Reshaping an antibody against holo-[acyl-carrier-protein] synthase

The surface this antibody covers is a mostly helical patch of bacterial holo-[acyl-carrier-protein] synthase, where arginines lie among aromatic and aliphatic side chains. All structures here are predicted, and every outcome is computed from them rather than measured.

Target sequence: MTNIGIDLVKISRIQHAVERWGDRFLKRVFSSQEIDYCYQKKGRAIYASLAARFAAKEAFIKAVSEHVQEPVSWKDCEIGILEGGKPTLLVSECFRKQLFDANLQVSLSHDGDYAIALVFLNIQSHK

Starting antibody Fv: VH: QVQLQQPGAELVKPGASVKLSCKASGYTFTEYIMHWVKQRPGHGLEWIGEIVPLLDLPNYNEKIQKKATLTADKSSSTAFMQLSSLTSEDSAVYYCARSENLEYPEVWGAGTTVTVSS VL: DILLTQSPAILSVSPGERVSFSCRASQSVSNYLHWYQQRTNGSPRLLIKYASESVSGIPSRFSGSGSGTDFTLSINSVESEDIANYYCQQGYSVQLTFGSGTKLEIK

In silico complex, binder last:
Amino acid sequence: MTNIGIDLVKISRIQHAVERWGDRFLKRVFSSQEIDYCYQKKGRAIYASLAARFAAKEAFIKAVSEHVQEPVSWKDCEIGILEGGKPTLLVSECFRKQLFDANLQVSLSHDGDYAIALVFLNIQSHK
Amino acid sequence: QVQLQQPGAELVKPGASVKLSCKASGYTFTEYIMHWVKQRPGHGLEWIGEIVPLLDLPNYNEKIQKKATLTADKSSSTAFMQLSSLTSEDSAVYYCARSENLEYPEVWGAGTTVTVSS
Amino acid sequence: DILLTQSPAILSVSPGERVSFSCRASQSVSNYLHWYQQRTNGSPRLLIKYASESVSGIPSRFSGSGSGTDFTLSINSVESEDIANYYCQQGYSVQLTFGSGTKLEIK
Repeated sequence: MTNIGIDLVKISRIQHAVERWGDRFLKRVFSSQEIDYCYQKKGRAIYASLAARFAAKEAFIKAVSEHVQEPVSWKDCEIGILEGGKPTLLVSECFRKQLFDANLQVSLSHDGDYAIALVFLNIQSHK
Repeated sequence: QVQLQQPGAELVKPGASVKLSCKASGYTFTEYIMHWVKQRPGHGLEWIGEIVPLLDLPNYNEKIQKKATLTADKSSSTAFMQLSSLTSEDSAVYYCARSENLEYPEVWGAGTTVTVSS
Repeated sequence: DILLTQSPAILSVSPGERVSFSCRASQSVSNYLHWYQQRTNGSPRLLIKYASESVSGIPSRFSGSGSGTDFTLSINSVESEDIANYYCQQGYSVQLTFGSGTKLEIK
């Protein structure tokens, strides 16, 4: 079984949320590891990185919602960084098990005022 | 000037769903957060959750059984809460409340009294 | 999550007396503790924010103090219009919680 989630986010909207609500907003959506990674960047790149991760969490929710019993929270997935800077999806154990340890992959991009994320879900049948 | 308009009452049958509205006026809807709070007769206040309309981003109380789905319509400046699978324990007044930040509600609606009766 | 315990459940005082409401948090909430008044058949009204900060339009007889786990709301001279339930609320956690409430009665 294969499914795809995609989401497109205005970087300026994320920047506005951060400027308006600060740490309280950030901690509702992002892990401390995600926040630390993004804030090592400079200027506009901070908000592009946050927006891409927000889009990735939305794309994840869209990809898995039909295949899980519980509502998915923003913090049920986290975008991690592999050696060499490649993004990866880290998923809570509860949902990883419900998805039969499915293969989950993420790709992020941004250009101009937009960030986009795609999440690929491949559920293996275990019979 | 700032107003949150809620319908006064909703009568629903057990097992049904209801969608409660909270129409905001007198401020820029996307610059604030909307909270929802439940109060059963003779009981205190129970936080259900919040929504950030700018990003359509809800956050729910993790300690209670999820009955609510929070949405916002930016074009009509209206927040919605849909309650599902209603039982008599869901009979309560439901308030919407606006906050400038994510820490405390500051402006409250008059509340909608939901009565679940067989 | 963070439990807020208010005591006593009912306070009975005479007009003009000073009254204090207690709120205790199960863990530190720093100063992210807020107070509300709810009159019979009314909506909650914010009285004090951030433990001790005044709110525009609230009578000066209301004041708040405390930090960490122990918080107090005070009315320095109770008036008949102050008959209500009083709730504390913490915003330290992303999971907001309200206290159990204290009812104020006037004799």

Numbering is sequential along each chain rather than following an antibody scheme. Antibody residues are marked VH or VL, and unmarked residues belong to the target. Each round modifies the running best, initially the starting antibody, and is compared with it.

Problem: What happens with VH Glu50→Val and VH Leu55→Asn, both in CDR-H2?

Solution: Predicted binding is much weaker, and the starting design stays. VH Glu50 had formed a salt bridge with Arg28, while VH Leu55 lay against Arg13, Ile14, Phe25 and Phe54. The variant cannot be placed reliably, so its contacts are unknown. Removing the charge or putting an amide on a greasy surface could each be costly.

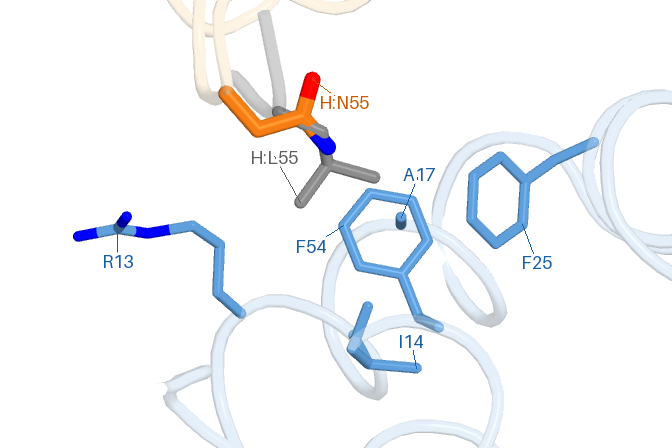
VH Leu55→Asn, overlaid on the earlier pose near Arg13, Ile14, Phe25 and Phe54, with the old side chain gray, the new one orange and target residues blue. These views use one predicted model apiece and draw its polar contacts as dashes; the description keeps to bonds found in a majority of the models.

Problem: How do VH Leu54→Ile in CDR-H2 and VH Asn101→Leu in CDR-H3 fare?

Solution: The pair underperforms badly in silico and is dropped. VH Leu54 had rested against Arg13, His16, Ala17 and Trp21, whereas VH Asn101 only grazed Trp21. Again no trustworthy pose emerges. Isoleucine branches closer to the backbone and may fit poorly, but the other swap could be responsible.

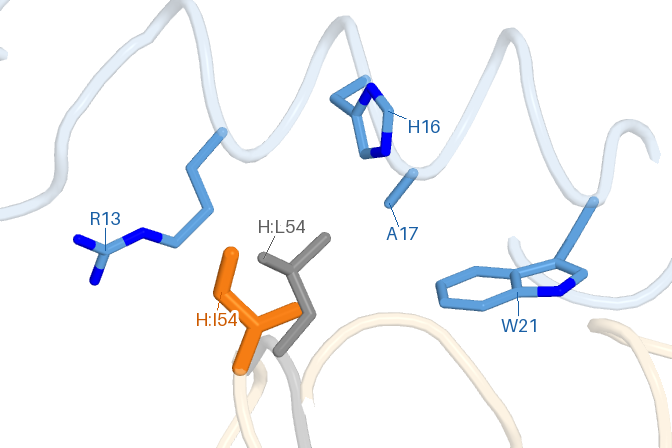
VH Leu54→Ile, overlaid on the earlier pose beside Arg13, His16, Ala17 and Trp21.

Problem: What follows from VH Glu50→Ile and VH Leu57→Pro in CDR-H2?

Solution: Predicted affinity decreases, so neither is kept. VH Ile50 still touches Arg28 but cannot pair with its charge. VH Leu57 had covered Phe25, Val29, Phe54 and Trp74, while proline merely brushes Glu58. Leaving that hydrophobic cluster probably accounts for part of the decline.

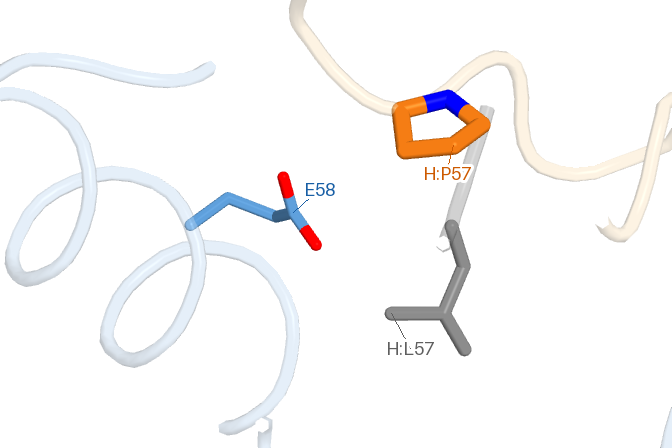
VH Leu57→Pro near Glu58, with the old antibody overlaid on the new pose.

Problem: What do VH Leu55→Val in CDR-H2 and VH Leu102→Trp in CDR-H3 do together?

Solution: This variant outperforms the start in silico and becomes the running best. VH Val55 keeps Arg13 and Phe54 but lets go of Ile14 and Phe25. VH Trp102 meets Trp21, Arg24, Phe25 and Arg28 as leucine did, though without the backbone hydrogen bond to Arg28. A broad ring may suit these aromatic and flat, positively charged neighbors, but neither swap is tested alone. The gain comes despite VH Glu50 losing its salt bridge.

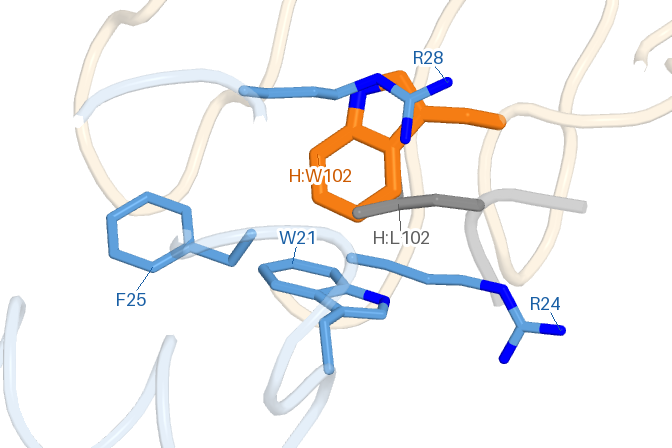
VH Leu102→Trp among Trp21, Arg24, Phe25 and Arg28.

Problem: What is the effect of VH Tyr32→Ser in CDR-H1 with VH Asn101→Arg?

Solution: These swaps are expected to hurt and are set aside. VH Tyr32 had skimmed Arg20 and Trp21, and serine skims only Trp21. VH Asn101 had come to lean on Arg24, but arginine finds no stable partner, and VH Glu100 loses a salt bridge to Arg20. Added positive charge may be unwelcome near these target arginines.

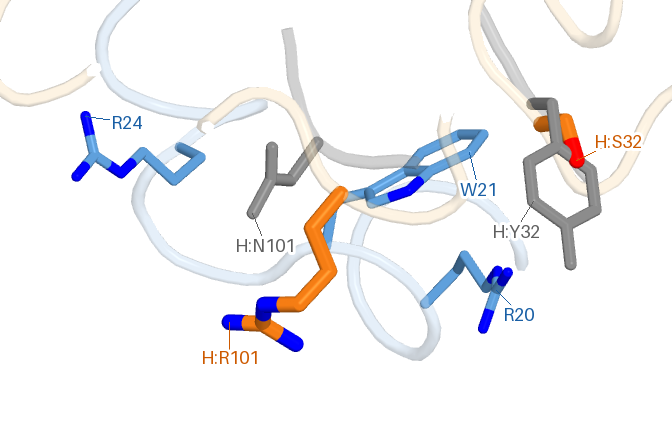
VH Asn101→Arg and VH Tyr32→Ser near Arg20, Trp21 and Arg24.

Problem: How does VH Leu57→Pro behave alongside VL Val94→Ala in CDR-L3?

Solution: Predicted affinity decreases sharply, leaving the running best unchanged. Proline now reaches Phe54, Glu58 and Trp74 but gives up Val29. VL Ala94 trades valine's packing against Arg28 for a backbone hydrogen bond. Both proline variants have now lost ground, suggesting that its short, rigid ring replaces leucine poorly here.

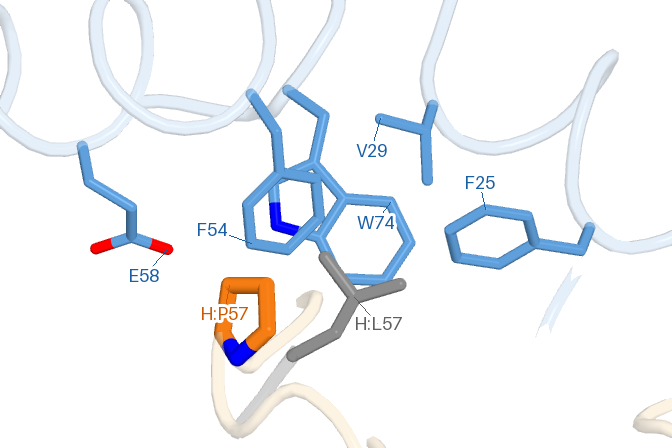
VH Leu57→Pro with Phe25, Val29, Phe54, Glu58 and Trp74.

Problem: What comes of VH Glu31→Gln in CDR-H1 with VH Leu54→Ala?

Solution: Predicted binding is weaker, and the pair is discarded. Glutamine still hydrogen-bonds to Arg20 but lacks glutamate's salt bridge to it and hydrogen bond to His16. VH Ala54 retains Trp21 while falling short of His16 and Ala17. Either the missing charge or the thinner packing could explain the result.

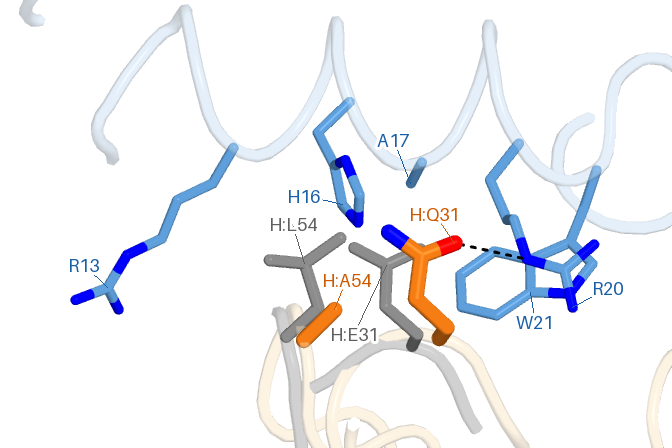
VH Leu54→Ala and VH Glu31→Gln beside Arg13, His16, Ala17, Arg20 and Trp21.

Problem: Where do VH Glu31→Thr and VH Val55→Phe lead?

Solution: They are expected to hurt considerably and go no further. VH Thr31 keeps only the backbone hydrogen bond to Arg20. VH Phe55 adds Ile14, Ala17 and Phe25 to valine's partners, but neighboring VH Leu54 loses His16, Ala17 and Trp21. The ring seems to crowd its neighbor out, so one residue's extra reach can cost the loop as a whole.

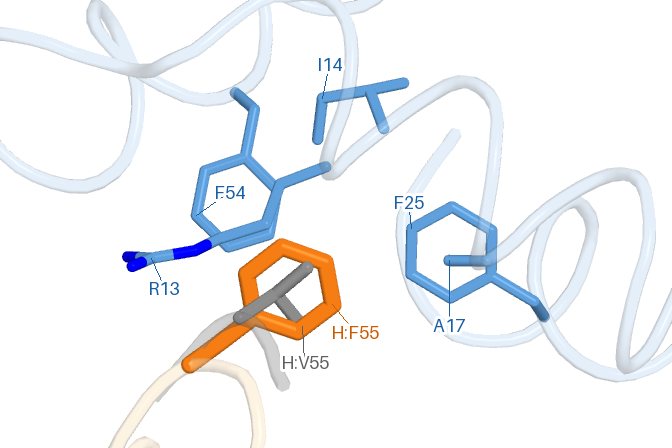
VH Val55→Phe with Arg13, Ile14, Ala17, Phe25 and Phe54.

Problem: What about VH Trp102→Phe and VH Glu103→Asp, side by side in CDR-H3?

Solution: Predicted affinity increases, and both carry forward. Phenylalanine keeps tryptophan's partners, and aspartate preserves the salt bridge to Arg24. Elsewhere, VH Glu50 regains its bridge to Arg28, VH Val55 reaches Phe25, and VL Gly91 recovers a backbone hydrogen bond to Arg24, though VH Asn101 leaves that residue. The more compact pair may let surrounding loops settle closer.

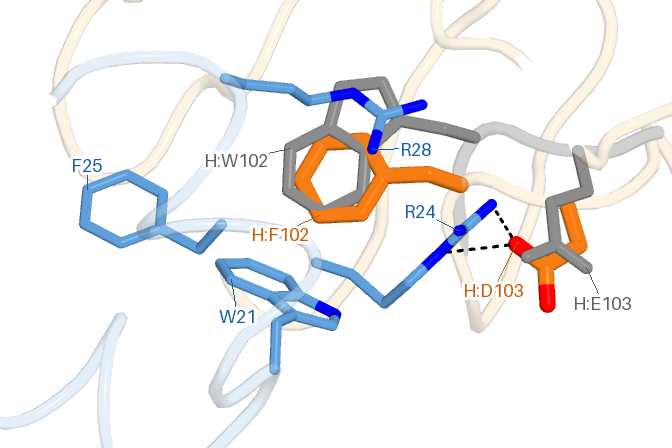
VH Trp102→Phe and VH Glu103→Asp against Trp21, Arg24, Phe25 and Arg28.

Problem: How does the design respond to VH Leu54→Ser and VH Phe102→Tyr?

Solution: It underperforms in silico, so the running best stands. Tyrosine touches the same residues as phenylalanine. Serine, however, only glances off Arg13 and Trp21, where leucine pressed against Arg13, His16 and Ala17. That lost packing is the more visible cause, although a cost from tyrosine's hydroxyl cannot be excluded.

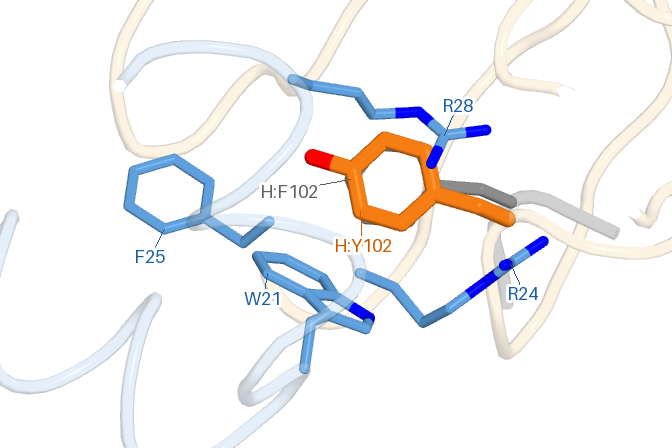
VH Phe102→Tyr among Trp21, Arg24, Phe25 and Arg28.

Problem: What results from VH Leu57→Glu and VH Asn59→Asp in CDR-H2?

Solution: Predicted binding is far weaker, and both are rejected. VH Asp59 turns a marginal contact with Arg28 into a salt bridge. VH Glu57, though, loses Phe25 and Phe54 and brings a charge against Val29 and Trp74. Placing a carboxylate in this oily cluster probably costs more than the new bridge repays.

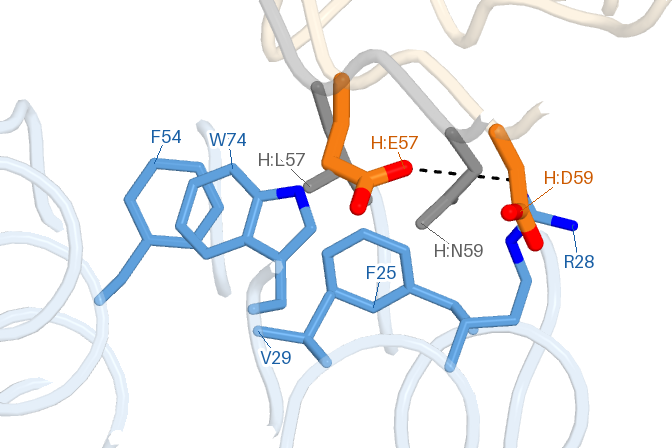
VH Leu57→Glu and VH Asn59→Asp near Phe25, Arg28, Val29, Phe54 and Trp74.

Problem: What happens when VH Ile33→Arg in CDR-H1 accompanies VH Leu54→Phe?

Solution: Predicted affinity decreases steeply, and neither survives. VH Ile33 had sat against Trp21, and VH Leu54 against Arg13, His16 and Ala17. The variant's placement is too uncertain to read. Extra bulk at either site, or positive charge facing an arginine-rich surface, could be to blame.

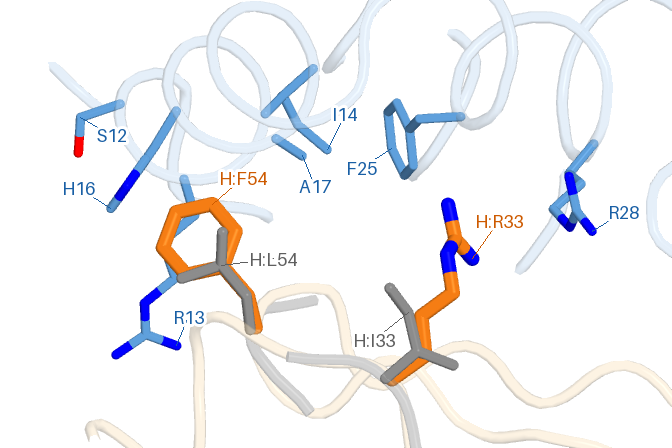
VH Leu54→Phe and VH Ile33→Arg, overlaid on the earlier pose near Arg13, His16, Ala17, Phe25 and Arg28.

Problem: How do VH Ile33→Val and VH Asp103→Gln compare?

Solution: Predicted binding is about the same, and the running best is retained. Valine preserves the contact with Trp21, while glutamine lies against Arg24 without a salt bridge. That bridge may therefore be dispensable, unless the two swaps offset each other.

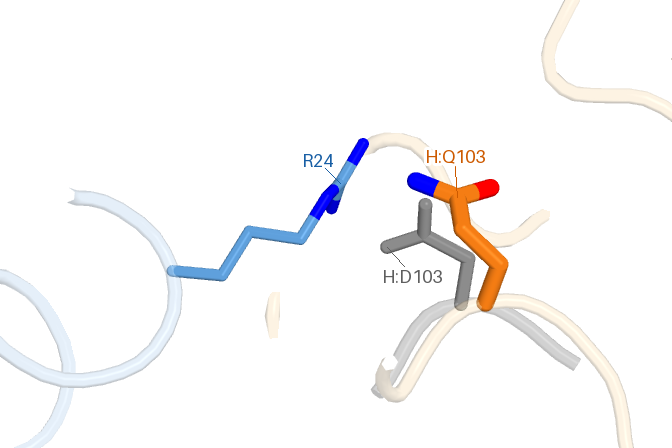
VH Asp103→Gln beside Arg24.

Problem: What do VH Pro58→Arg in CDR-H2 and VL Tyr32→Leu in CDR-L1 bring?

Solution: They are expected to help, and the variant becomes the running best. VH Arg58 keeps proline's backbone hydrogen bond to Trp74 and adds a salt bridge to the target's Glu58. VL Leu32, like tyrosine, makes only faint contact with Arg24. The new charge pair is the likelier explanation, though it is not tested separately.

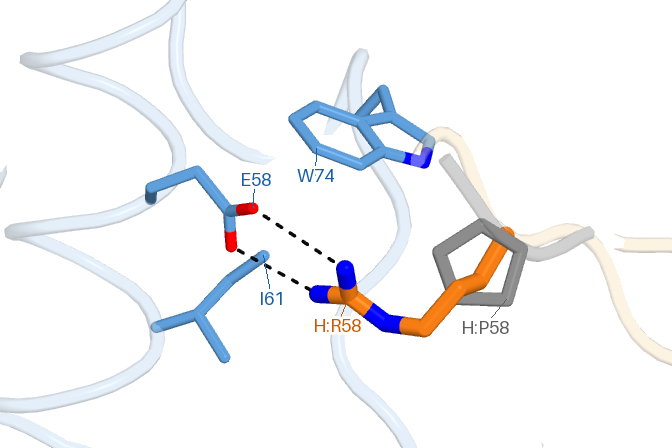
VH Pro58→Arg with the target's Glu58, Ile61 and Trp74.

Problem: What is the result of VH Leu54→Phe with VH Val55→Ala?

Solution: The combination underperforms by a wide margin in silico and is not adopted. VH Phe54 holds Arg13 and His16 but loses Ala17 and Trp21. VH Ala55 keeps Phe25 while losing Arg13, Ile14 and Phe54, and VH Asp56 ends up near the like-charged Glu58. Enlarging one side chain apparently fails to compensate for shrinking its neighbor.

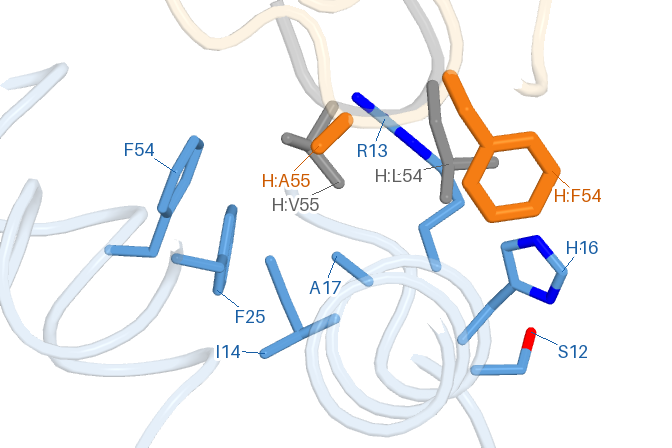
VH Val55→Ala and VH Leu54→Phe near Arg13, Ile14, His16, Ala17, Phe25 and Phe54.

Problem: How do VH Phe102→Arg and VL Gly91→Glu in CDR-L3 turn out?

Solution: Predicted binding is weaker, so both are left behind. Neither new residue holds a lasting target contact. Phenylalanine's packing against Trp21, Arg24, Phe25 and Arg28 disappears, as does glycine's backbone hydrogen bond to Arg24. New salt bridges from VH Glu100 to Arg20 and VH Asp103 to Arg28 seem insufficient to make up for them.

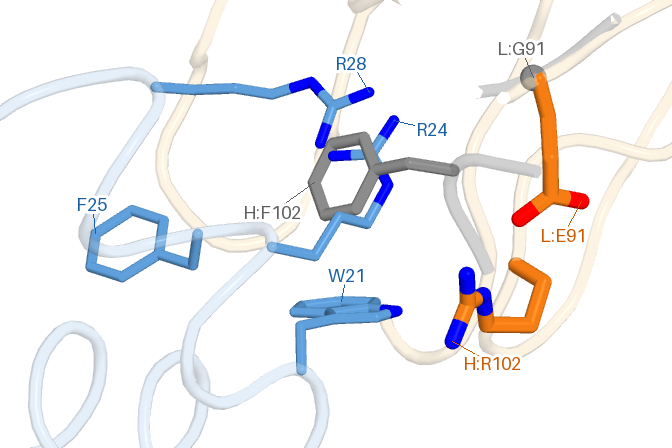
VH Phe102→Arg and VL Gly91→Glu near Trp21, Arg24, Phe25 and Arg28.

The best design overall comes from round 14, carrying VH Leu55→Val, VH Pro58→Arg, VH Leu102→Phe, VH Glu103→Asp and VL Tyr32→Leu. Its interface is confidently modelled, and its predicted binding is much stronger than the start's.

Final design: VH: QVQLQQPGAELVKPGASVKLSCKASGYTFTEYIMHWVKQRPGHGLEWIGEIVPLVDLRNYNEKIQKKATLTADKSSSTAFMQLSSLTSEDSAVYYCARSENFDYPEVWGAGTTVTVSS VL: DILLTQSPAILSVSPGERVSFSCRASQSVSNLLHWYQQRTNGSPRLLIKYASESVSGIPSRFSGSGSGTDFTLSINSVESEDIANYYCQQGYSVQLTFGSGTKLEIK

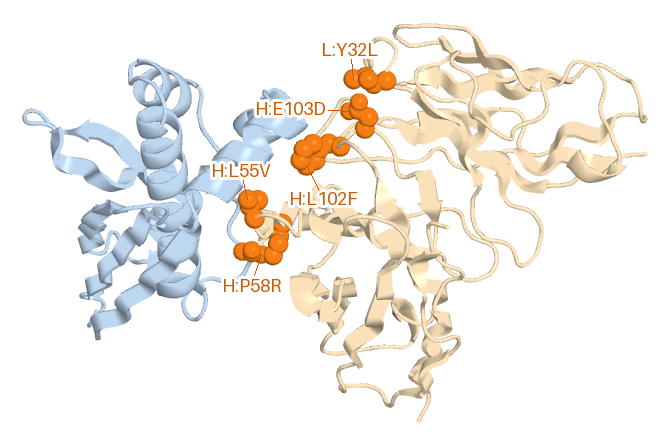
The whole final complex, with the target pale blue, the antibody pale orange and side chains that differ from the start as orange spheres.

What does this target want? With the caveat that every swap came paired, the predictions favor well-fitted hydrophobic side chains supported by complementary charges. CDR-H2 does best with VH Leu54 against His16, Ala17 and Trp21, a medium aliphatic residue such as VH Val55 against Ile14, Phe25 and Phe54, and VH Leu57 against Val29 and Trp74. CDR-H3 does best with an aromatic ring, preferably VH Phe102, among Trp21, Arg24, Phe25 and Arg28.

Around these, the predictions favor VH Glu31 facing Arg20, VH Arg58 facing Glu58, and isoleucine or valine at VH 33. VH Glu50 and VH Asp103 pair with Arg28 and Arg24, though neither bridge appears indispensable. They disfavor rings or very small residues at VH 54 and 55, proline or glutamate at VH 57, arginine at VH 33, 101 or 102, and salt bridges gained at the expense of hydrophobic packing.